# Sequence edits in a minibinder designed against tail fiber protein R

The starting design is a 90-residue minibinder that lays its second β-strand along the edge of a strand in its target, tail fiber protein R. The target sequence shown may be one domain of that protein.

Target: MSDVSTNLYKSQLLDYYYQRRAESSINKGSRFLISKAVFGTSSLVTKKGDGTYEIGELPKAFELAELTSQFCTINLVPTYSGGIITVRMDLDQSQLQEGKNYPFNTLVVLDNENKPIAIICVQEDSLYVGKTYTAVMAINTTTA

Starting design: MDFDIKDLKDDEVLVEIFIKGDEVSVLIRIRYTKEEIIEKVKNNKDLPLYRIVSLSELKKKGNFTIKVYVKKLDEELKEYLRLFIEKIKR

The two are predicted to dock like this:
């Protein structure tokens, strides 16, 4: 019984993203920059009895501490073209210990103050040295 | 996209997952070995997320697509890959 659109993969821009984007445009607070991403696990992805993982409705607020087992933090170089912000997030294998497996189900995108602006939830996988894992996030900033 | 299917080795499988949303979309690319896919489907010890489950109803309700690329496909891999894709699409 999987009648909900909460299928195997979900992503969400958080309320904090919209707040900081708006505040930065009127020079309130520090300049808002999309800065880092963190690989880890969260309770947003839960194992079902049939061996698959359920991803419910993603929250609009998320604290970095809710991402447990954080094992890889990468610096981002966002680009912009034609109304789209593009952010590439490659697993940095140099941060992993050889021969160790890292459960992974959630990727969190942070601003320059290390606060979450977006979350990406996936079916749990095992990451390790030798594995290529890439996520490319595109944020549409246009009113089309 | 930096990945080129020509870079894929004979023992590798590339899985692409596209998550469509209103203001944010995400393209995920994962390289697996053929053995990793086969083991995920066959292994009973941590009875995996890769056991056969009907994907048809999940596909009707999902906002994502999955594509799989292989350089060399044999009949054994073909069957395990079909099962693996069905499990991921849920």
């Amino acid at each position: 019984m999987s009648d909900v659109s909460t299928n195997l993969y979900k992503s969400q821009l958080l309320d904090y993203y919209y707040q900081r984007r708006a505040e930065s445009s009127i020079n309130k607070g520090s300049r808002f920059l999309i800065s880092k991403a963190v690989f880890g696990t969260s309770s947003l992805v839960t194992k079902k009895g049939d061996g698959t993982y359920e991803i419910g409705e993603l929250p609009k607020a998320f604290e970095l501490a809710e991402l447990t087992s954080q094992f890889c933090t990468i610096n981002l170089v966002p680009t912009y073209s034609g109304g789209i912000i593009t952010v590439r997030m490659d697993l940095d294998q140099s941060q992993l210990q050889e021969g160790k497996n890292y459960p992974f189900n959630t990727l969190v995108v942070l601003d320059n103050e290390n606060k979450p602006i977006a979350i990406i939830c996936v079916q749990e996988d095992s990451l390790y040295v030798g594995k290529t894992y890439t996520a490319v996030m595109a944020i549409n900033t246009t009113t089309a | 996209m930096d990945f080129d299917i020509k870079d894929l080795k004979d023992d590798e499988v590339l899985v692409e997952i596209f998550i469509k949303g209103d203001e944010v979309s995400v393209l995920i690319r994962i390289r697996y070995t053929k053995e990793e896919i086969i083991e995920k489907v066959k292994n009973n010890k941590d009875l995996p997320l890769y056991r056969i489950v009907s994907l048809s109803e999940l596909k009707k309700k999902g906002n994502f697509t999955i594509k799989v690329y292989v350089k060399k496909l044999d009949e054994e891999l073909k069957e395990y890959l079909r099962l693996f894709i069905e499990k991921i699409k849920r």

Binder residues 25, 27, 29 and 31 form backbone hydrogen bonds with target Ala138, Val136, Thr134 and Thr132. Between them, binder Val26 touches target Ile120 and Met137, and binder Ile28 and Ile30 meet target Tyr133. Binder Ile17, Ile19, Phe64 and Ile88 gather around target Tyr9, while binder Tyr32, Glu36 and Lys40 face a polar patch formed by target Asp125, Tyr128 and Lys131.

All structures and binding effects here are computed, and experiments could show something different. Each variant is compared with the baseline, the best design up to that point. Edits are always in the binder, and target residues are marked as such.

## 1. Positions 31, 32 and 88

Arg31 to Val, Tyr32 to Phe and Ile88 to Val leave predicted binding essentially unchanged. Val31 keeps the strand pairing with target Thr132, which needs no particular side chain. Phe32 still rests against target Lys131 but lacks the hydroxyl that bonded to target Asp125, and the shorter Val88 no longer reaches target Tyr9. Both contacts appear dispensable here. The starting design remains the baseline.

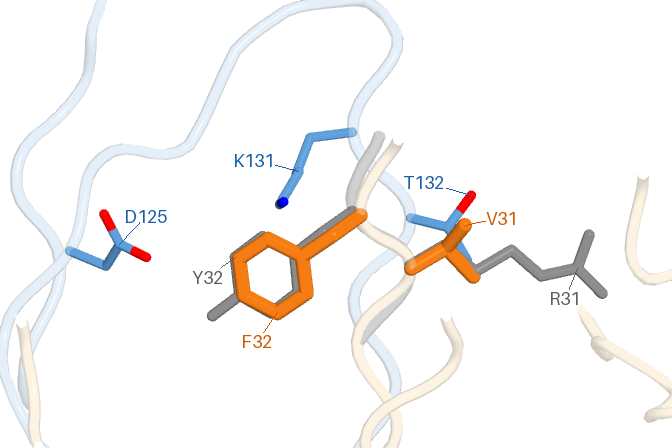
Arg31 to Val and Tyr32 to Phe near target Asp125, Lys131 and Thr132, with old side chains gray, new ones orange and target residues blue. Dashes in these pictures mark polar contacts in a single prediction; some don't hold up in repeat predictions, and the text doesn't count them.

## 2. Positions 30, 62 and 64

Ile30 to Leu, Gly62 to Ala and Phe64 to Ser give a poorer predicted binder. Leu30 still meets target Tyr133, and Ala62 and Ser64 add hydrogen bonds to target Asn7 and Thr6. However, Ser64 gives up the ring that covered target Asn7 and Leu8. The new polar contacts may not repay that lost burial, or leucine may fit position 30 less well.

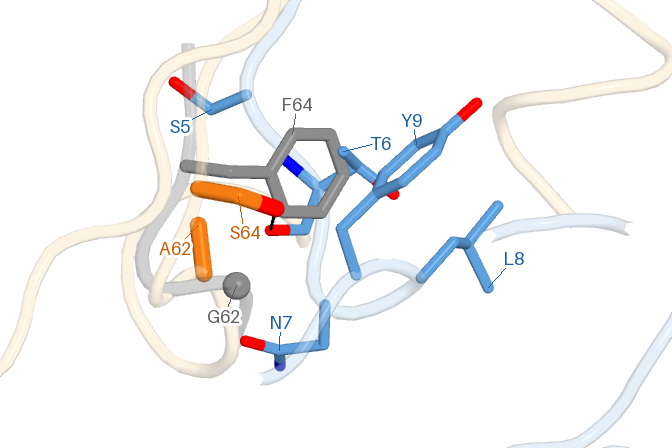
Phe64 to Ser and Gly62 to Ala beside target Ser5 through Tyr9.

## 3. Positions 19, 24, 30 and 32

Predicted binding is reduced by Ile19 to Val, Val24 to Ile, Ile30 to Arg and Tyr32 to Phe. Val19 loses target Lys10, while Ile24 adds target Ser11. Arg30 forms a salt bridge with target Asp125, from which Phe32 largely withdraws. Since Phe32 was tolerated in variant 1, suspicion falls on the other edits, particularly the charge introduced beside the ring of target Tyr133.

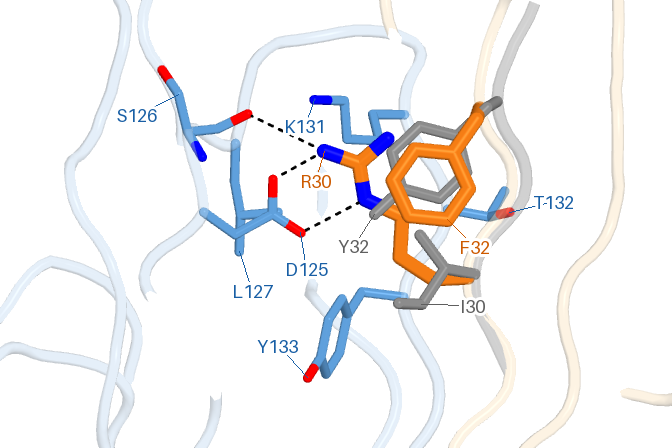
Ile30 to Arg and Tyr32 to Phe around target Asp125, Ser126, Lys131 and Tyr133.

## 4. Positions 25, 31, 49 and 61

Ser25 to Leu, Arg31 to Ile, Leu49 to Pro and Lys61 to Glu are predicted to be harmless. Leu25 and Ile31 preserve the backbone bonds to target Ala138 and Thr132, and the two loop positions had little or no contact to lose. With no clear gain, the baseline stays.

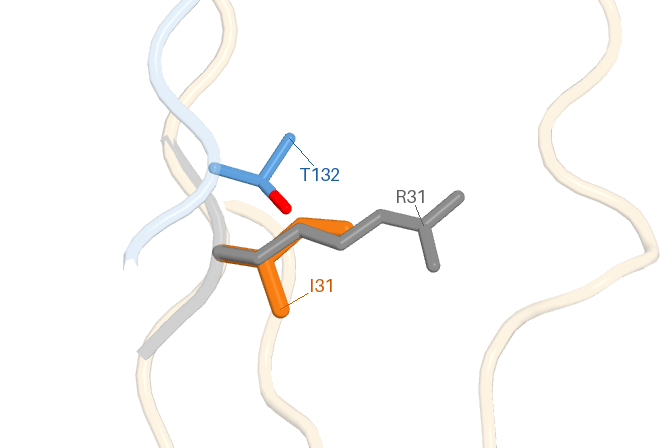
Arg31 to Ile next to target Thr132.

## 5. Positions 19, 26 and 36

Ile19 to Arg, Val26 to Leu and Glu36 to Ala are expected to hurt badly. The variant cannot be placed reliably on the target, so its contacts are unknown. The original residues touched target Tyr9 and Lys10, target Ile120 and Met137, and target Tyr128 and Lys131, respectively. Disturbing these separate sites together may explain the loss.

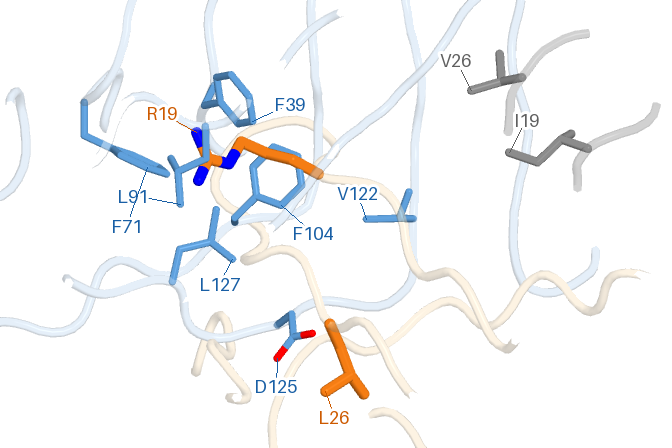
Val26 to Leu and Ile19 to Arg, overlaid on the baseline pose, with target residues including Phe104, Val122 and Asp125.

## 6. Positions 36, 49, 58 and 90

With Glu36 to Gln, Leu49 to Gln, Leu58 to Lys and Arg90 to Phe, predicted binding is about the same. Gln36 keeps the hydrogen bond to target Tyr128, shedding both the salt bridge to target Lys131 and the like-charge approach to target Asp125, changes that may offset each other. Phe90 loses the salt bridge to target Asp50, Gln49 gains contacts with target Tyr9, Thr52 and Gln123, and position 58 stays clear. None is carried forward.

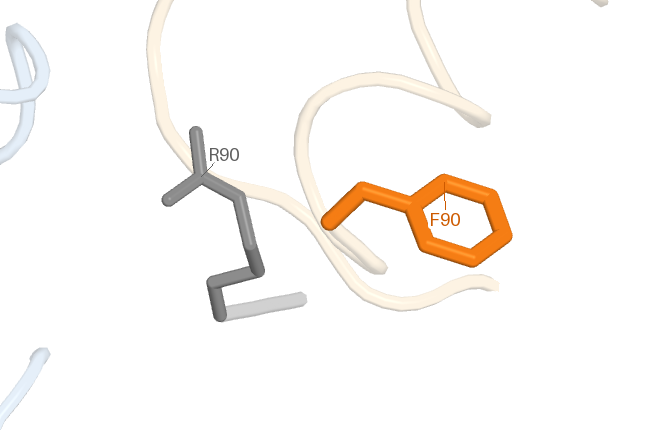
Arg90 to Phe, with the old binder overlaid on the new pose and no target residue near enough to draw.

## 7. Positions 17, 47 and 50

Ile17 to Tyr, Leu47 to Ala and Tyr50 to Met are expected to make little difference. The larger Tyr17 reaches target Leu8 as well as Tyr9, and the other positions remain off the interface. The binder settles differently, with Val26 meeting target Tyr9 as Phe64 leaves it, which suggests an exchange of comparable contacts. The baseline is retained.

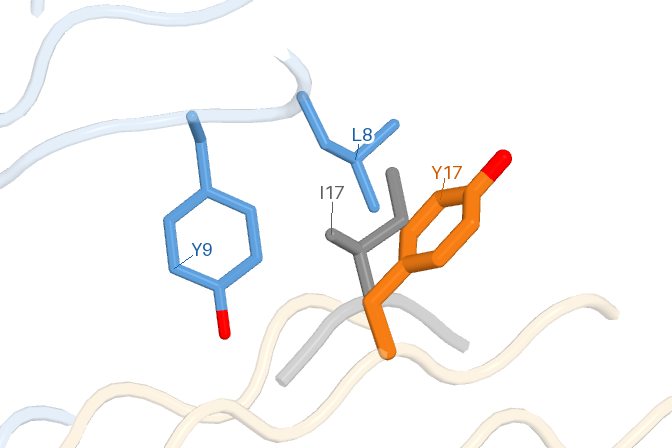
Ile17 to Tyr beside target Leu8 and Tyr9.

## 8. Positions 25, 27 and 30

Ser25 to Ala, Leu27 to Met and Ile30 to Trp are predicted to be very harmful. No dependable binding geometry emerges. Positions 25 and 27 bonded through their backbones, whereas the Ile30 side chain lay against target Tyr133. A bulky indole there plausibly obstructs strand pairing, though that edit is not tested alone.

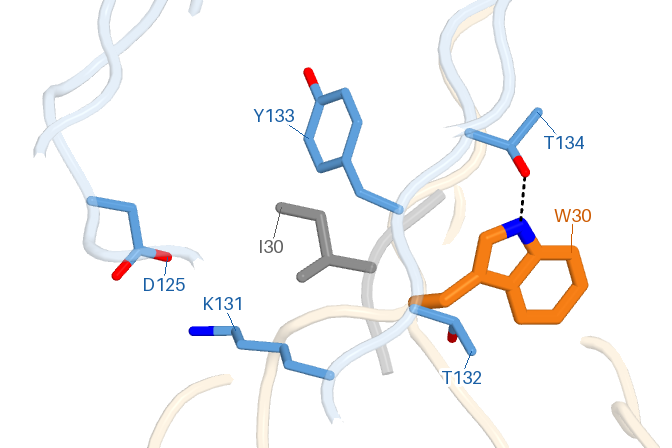
Ile30 to Trp with target Asp125 and Lys131 through Thr134.

## 9. Positions 27, 57 and 90

Predicted binding holds steady after Leu27 to Phe, Glu57 to Gln and Arg90 to Met. Phe27 keeps its backbone bond to target Val136 and adds packing against it, while position 57 makes no lasting contact. The salt bridge from position 90 to target Asp50 again disappears without evident cost. These edits are not kept.

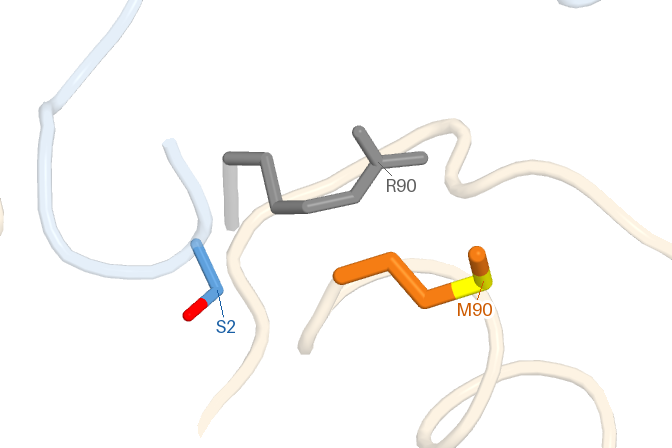
Arg90 to Met, with the old binder overlaid on the new pose, near target Ser2.

## 10. Positions 25, 28, 31 and 87

Ser25 to Glu, Ile28 to Leu, Arg31 to Ile and Lys87 to Val are expected to enhance affinity. Leu28 trades target Tyr133 for Tyr9 and Ala135, linking the target's N-terminal segment to its paired strand. Glu25 and Ile31 maintain the pairing, Ile31 adds a backbone bond to target Lys131, and Val87 drops glancing contacts with target Gly51 and Thr52. The repacking at 28 is a plausible cause, but it is not isolated. All four edits enter the baseline.

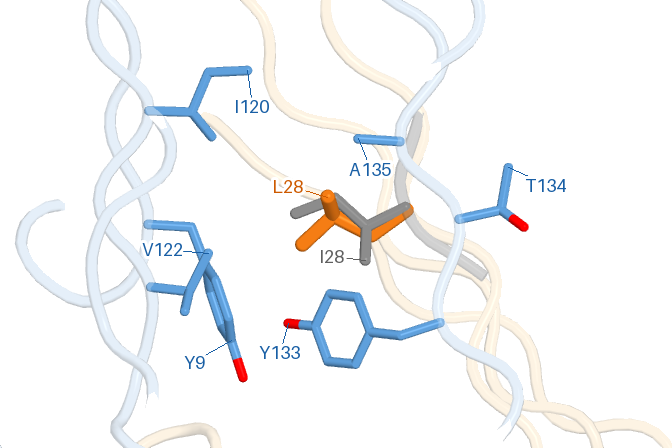
Ile28 to Leu among target Tyr9, Ile120, Val122, Tyr133 and Ala135.

## 11. Positions 30, 36 and 61

Ile30 to Leu, Glu36 to Leu and Lys61 to Ile make a much poorer predicted binder. Leu36 cannot form the hydrogen bond to target Tyr128 or the salt bridge to target Lys131. The binder repositions, with Leu30 still on target Tyr133 and Ile61 reaching target Leu8. Given that Gln36 was tolerated, losing polarity at 36 may matter more than losing charge, although Leu30 also appeared in the weaker variant 2.

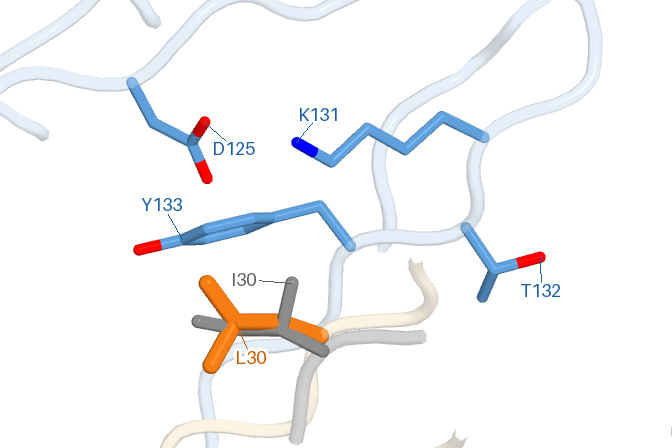
Ile30 to Leu near target Asp125, Lys131, Thr132 and Tyr133.

## 12. Positions 25, 27 and 44

Glu25 to Gln, Leu27 to Ile and Asn44 to Ser are predicted to be harmless, and the baseline stands. Backbone bonds to target Ala138 and Val136 persist, and Ser44 loses only a faint contact with target residues 50 to 52. The charge on Glu25 therefore seems unnecessary.

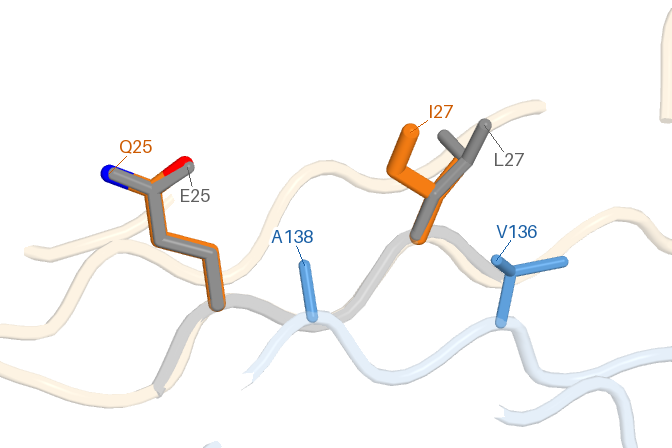
Glu25 to Gln and Leu27 to Ile opposite target Ala138 and Val136.

## 13. Positions 27, 36 and 40

Leu27 to Tyr, Glu36 to Phe and Lys40 to Trp are expected to reduce affinity. Tyr27 still pairs with target Val136. Phe36 merely grazes target Tyr128 and Lys131, and Trp40 forfeits the salt bridge to target Asp125. These aromatic residues appear to be poor substitutes for the polar partners of this patch.

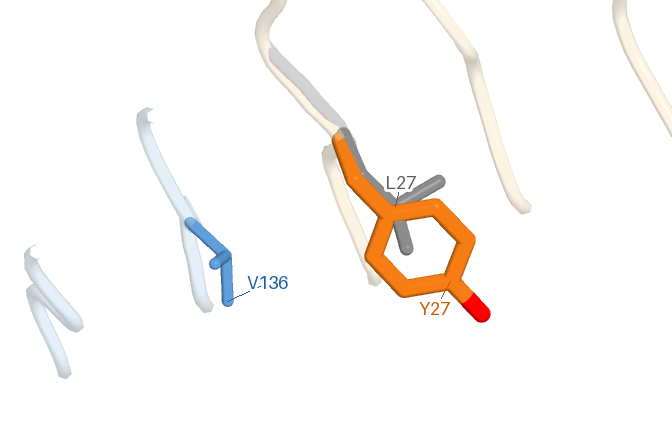
Leu27 to Tyr next to target Val136.

## 14. Positions 19, 31 and 40

Predicted binding is sharply reduced by Ile19 to Tyr, Ile31 to His and Lys40 to Leu. Tyr19 keeps target Tyr9 but loses Lys10, and the binder moves, taking Val26 off target Met137 and Phe64 off target Tyr9. His31 gains a hydrogen bond to target Thr132 but loses the one to Lys131, and Leu40 cannot pair with target Asp125. Both poor fit at 19 and the missing salt bridge could contribute.

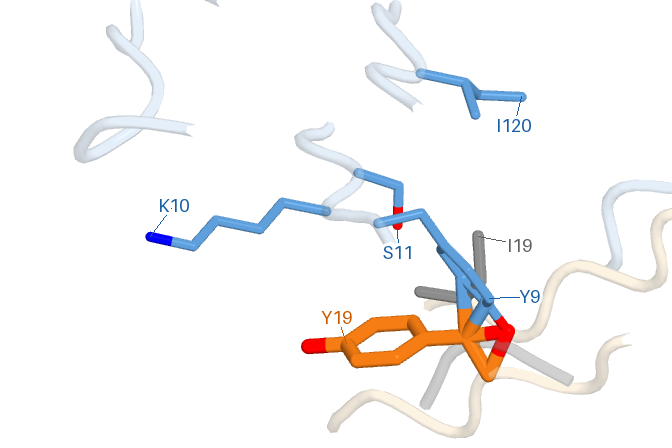
Ile19 to Tyr with target Tyr9, Lys10, Ser11 and Ile120.

## 15. Positions 17, 28, 30 and 32

Ile17 to Val, Leu28 to Arg, Ile30 to Tyr and Tyr32 to Leu are expected to hurt severely. The placement of the binder becomes too uncertain to assign contacts. All four original side chains touched the target. Putting a charge where Leu28 met target Tyr9 and Ala135 is probably costly, as is added bulk beside target Tyr133.

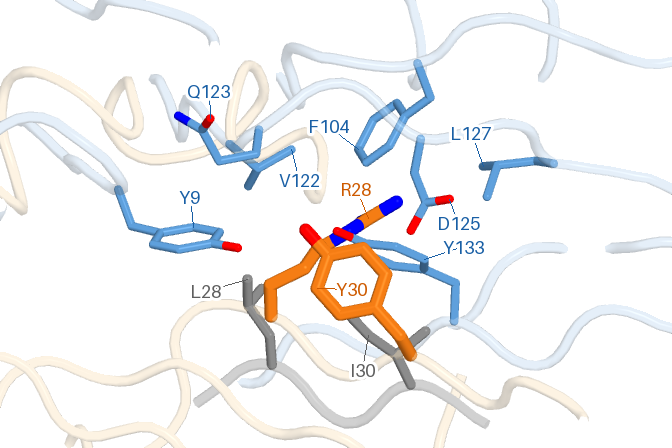
Leu28 to Arg and Ile30 to Tyr, overlaid on the baseline pose, near target Tyr9, Val122, Asp125 and Tyr133.

## 16. Positions 17, 23, 29 and 32

Ile17 to Glu, Glu23 to Asn, Arg29 to Leu and Tyr32 to Leu yield a far poorer predicted binder. Asn23 keeps hydrogen bonds to target Tyr18 and Asn140 but loses packing against Tyr18, and Leu29 stays paired with target Thr134. Glu17 bonds to target Tyr9 while bringing charge into a hydrophobic cluster. Leu32 loses target Asp125 and only brushes Lys131, a contact that Phe32 preserved in variant 1. Positions 17 and 32 are thus plausible causes.

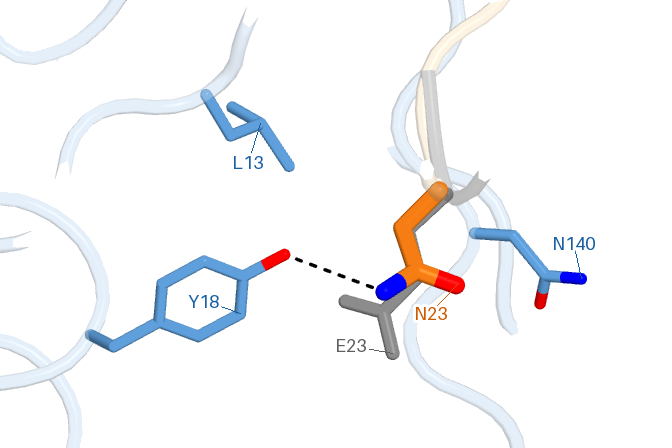
Glu23 to Asn near target Leu13, Tyr18 and Asn140.

## 17. Positions 25, 30, 46 and 64

Glu25 to Phe, Ile30 to Phe, Asp46 to His and Phe64 to Ser are predicted to be strongly harmful. No reliable complex is obtained. Position 25 has accepted varied side chains, and Asp46 touched only target Asp50. Likelier explanations are another ring crowding target Tyr133 and the removal of Phe64 from target Leu8 and Tyr9.

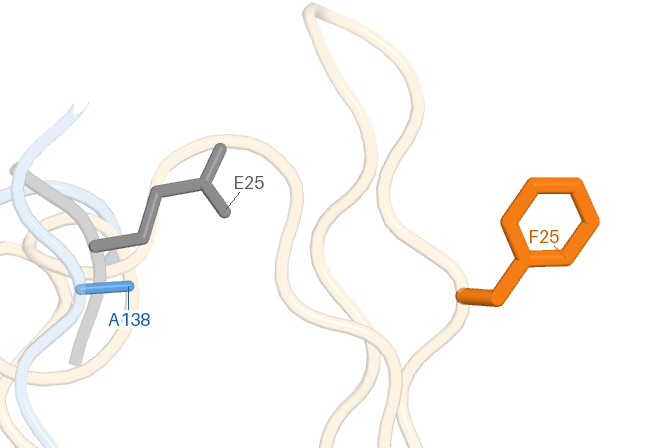
Glu25 to Phe, overlaid on the baseline pose, opposite target Ala138.

## 18. Positions 21, 61 and 88

Predicted binding is improved by Gly21 to Glu, Lys61 to Glu and Ile88 to Leu. Where glycine made no lasting contact, Glu21 lies against target Lys10 and hydrogen-bonds to the backbone of target Ser11. Leu88 gains a backbone hydrogen bond to target Tyr9, while Glu61 remains peripheral. A firmer hold on this target segment may explain the gain, although the edits are not separated. All three are carried forward.

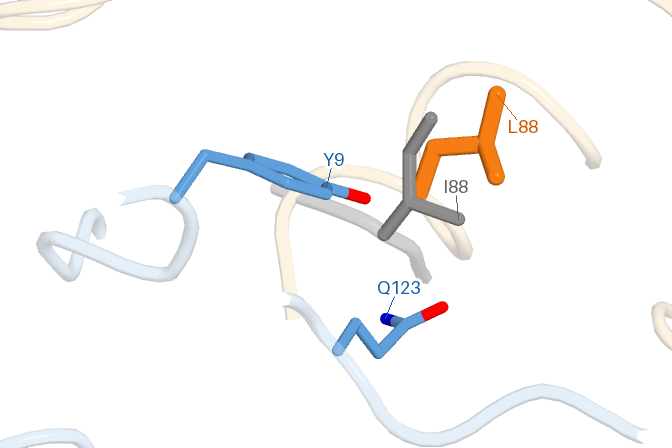
Ile88 to Leu near target Tyr9 and Gln123.

## The resulting design and what the target favors

Variant 18 is the best design overall, combining its edits with those of variant 10. It is a better predicted binder than the start, and its interface is modelled with confidence.

Final design: MDFDIKDLKDDEVLVEIFIKEDEVEVLLRIIYTKEEIIEKVKNNKDLPLYRIVSLSELKKEGNFTIKVYVKKLDEELKEYLRLFIEVLKR

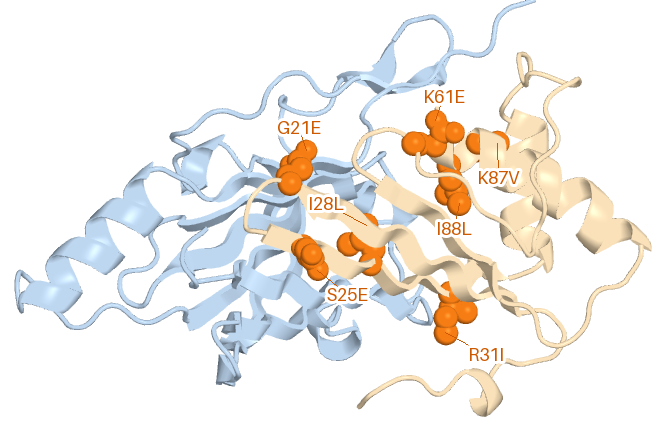
The whole final complex, with the target pale blue, the binder pale orange and side chains that differ from the start as orange spheres.

Because edits always came in groups, preferences at single positions are inferences. The predictions favor a binder strand paired with target residues 132 to 138. Binder positions 25, 27 and 31 bond mainly through the backbone and accept varied side chains. The intervening positions favor compact aliphatic residues: Val24 and Val26 against target Met137, Leu28 against target Tyr9 and Ala135, and Ile30 against target Tyr133. Every variant replacing Ile30 fares worse, including all those with an aromatic residue there.

Around target Tyr9, the predictions favor Ile19, Phe64 and an uncharged, sizeable residue at 17, with Glu21 and Leu88 as possible reinforcement. At the patch formed by target Asp125, Tyr128 and Lys131, they favor an aromatic ring at binder position 32, Glu or Gln at 36, and Lys at 40. The salt bridge from binder Arg90 appears optional. The changes to avoid are charge in the hydrophobic clusters, extra bulk at 19 or 30, and nonpolar replacements at 36 and 40.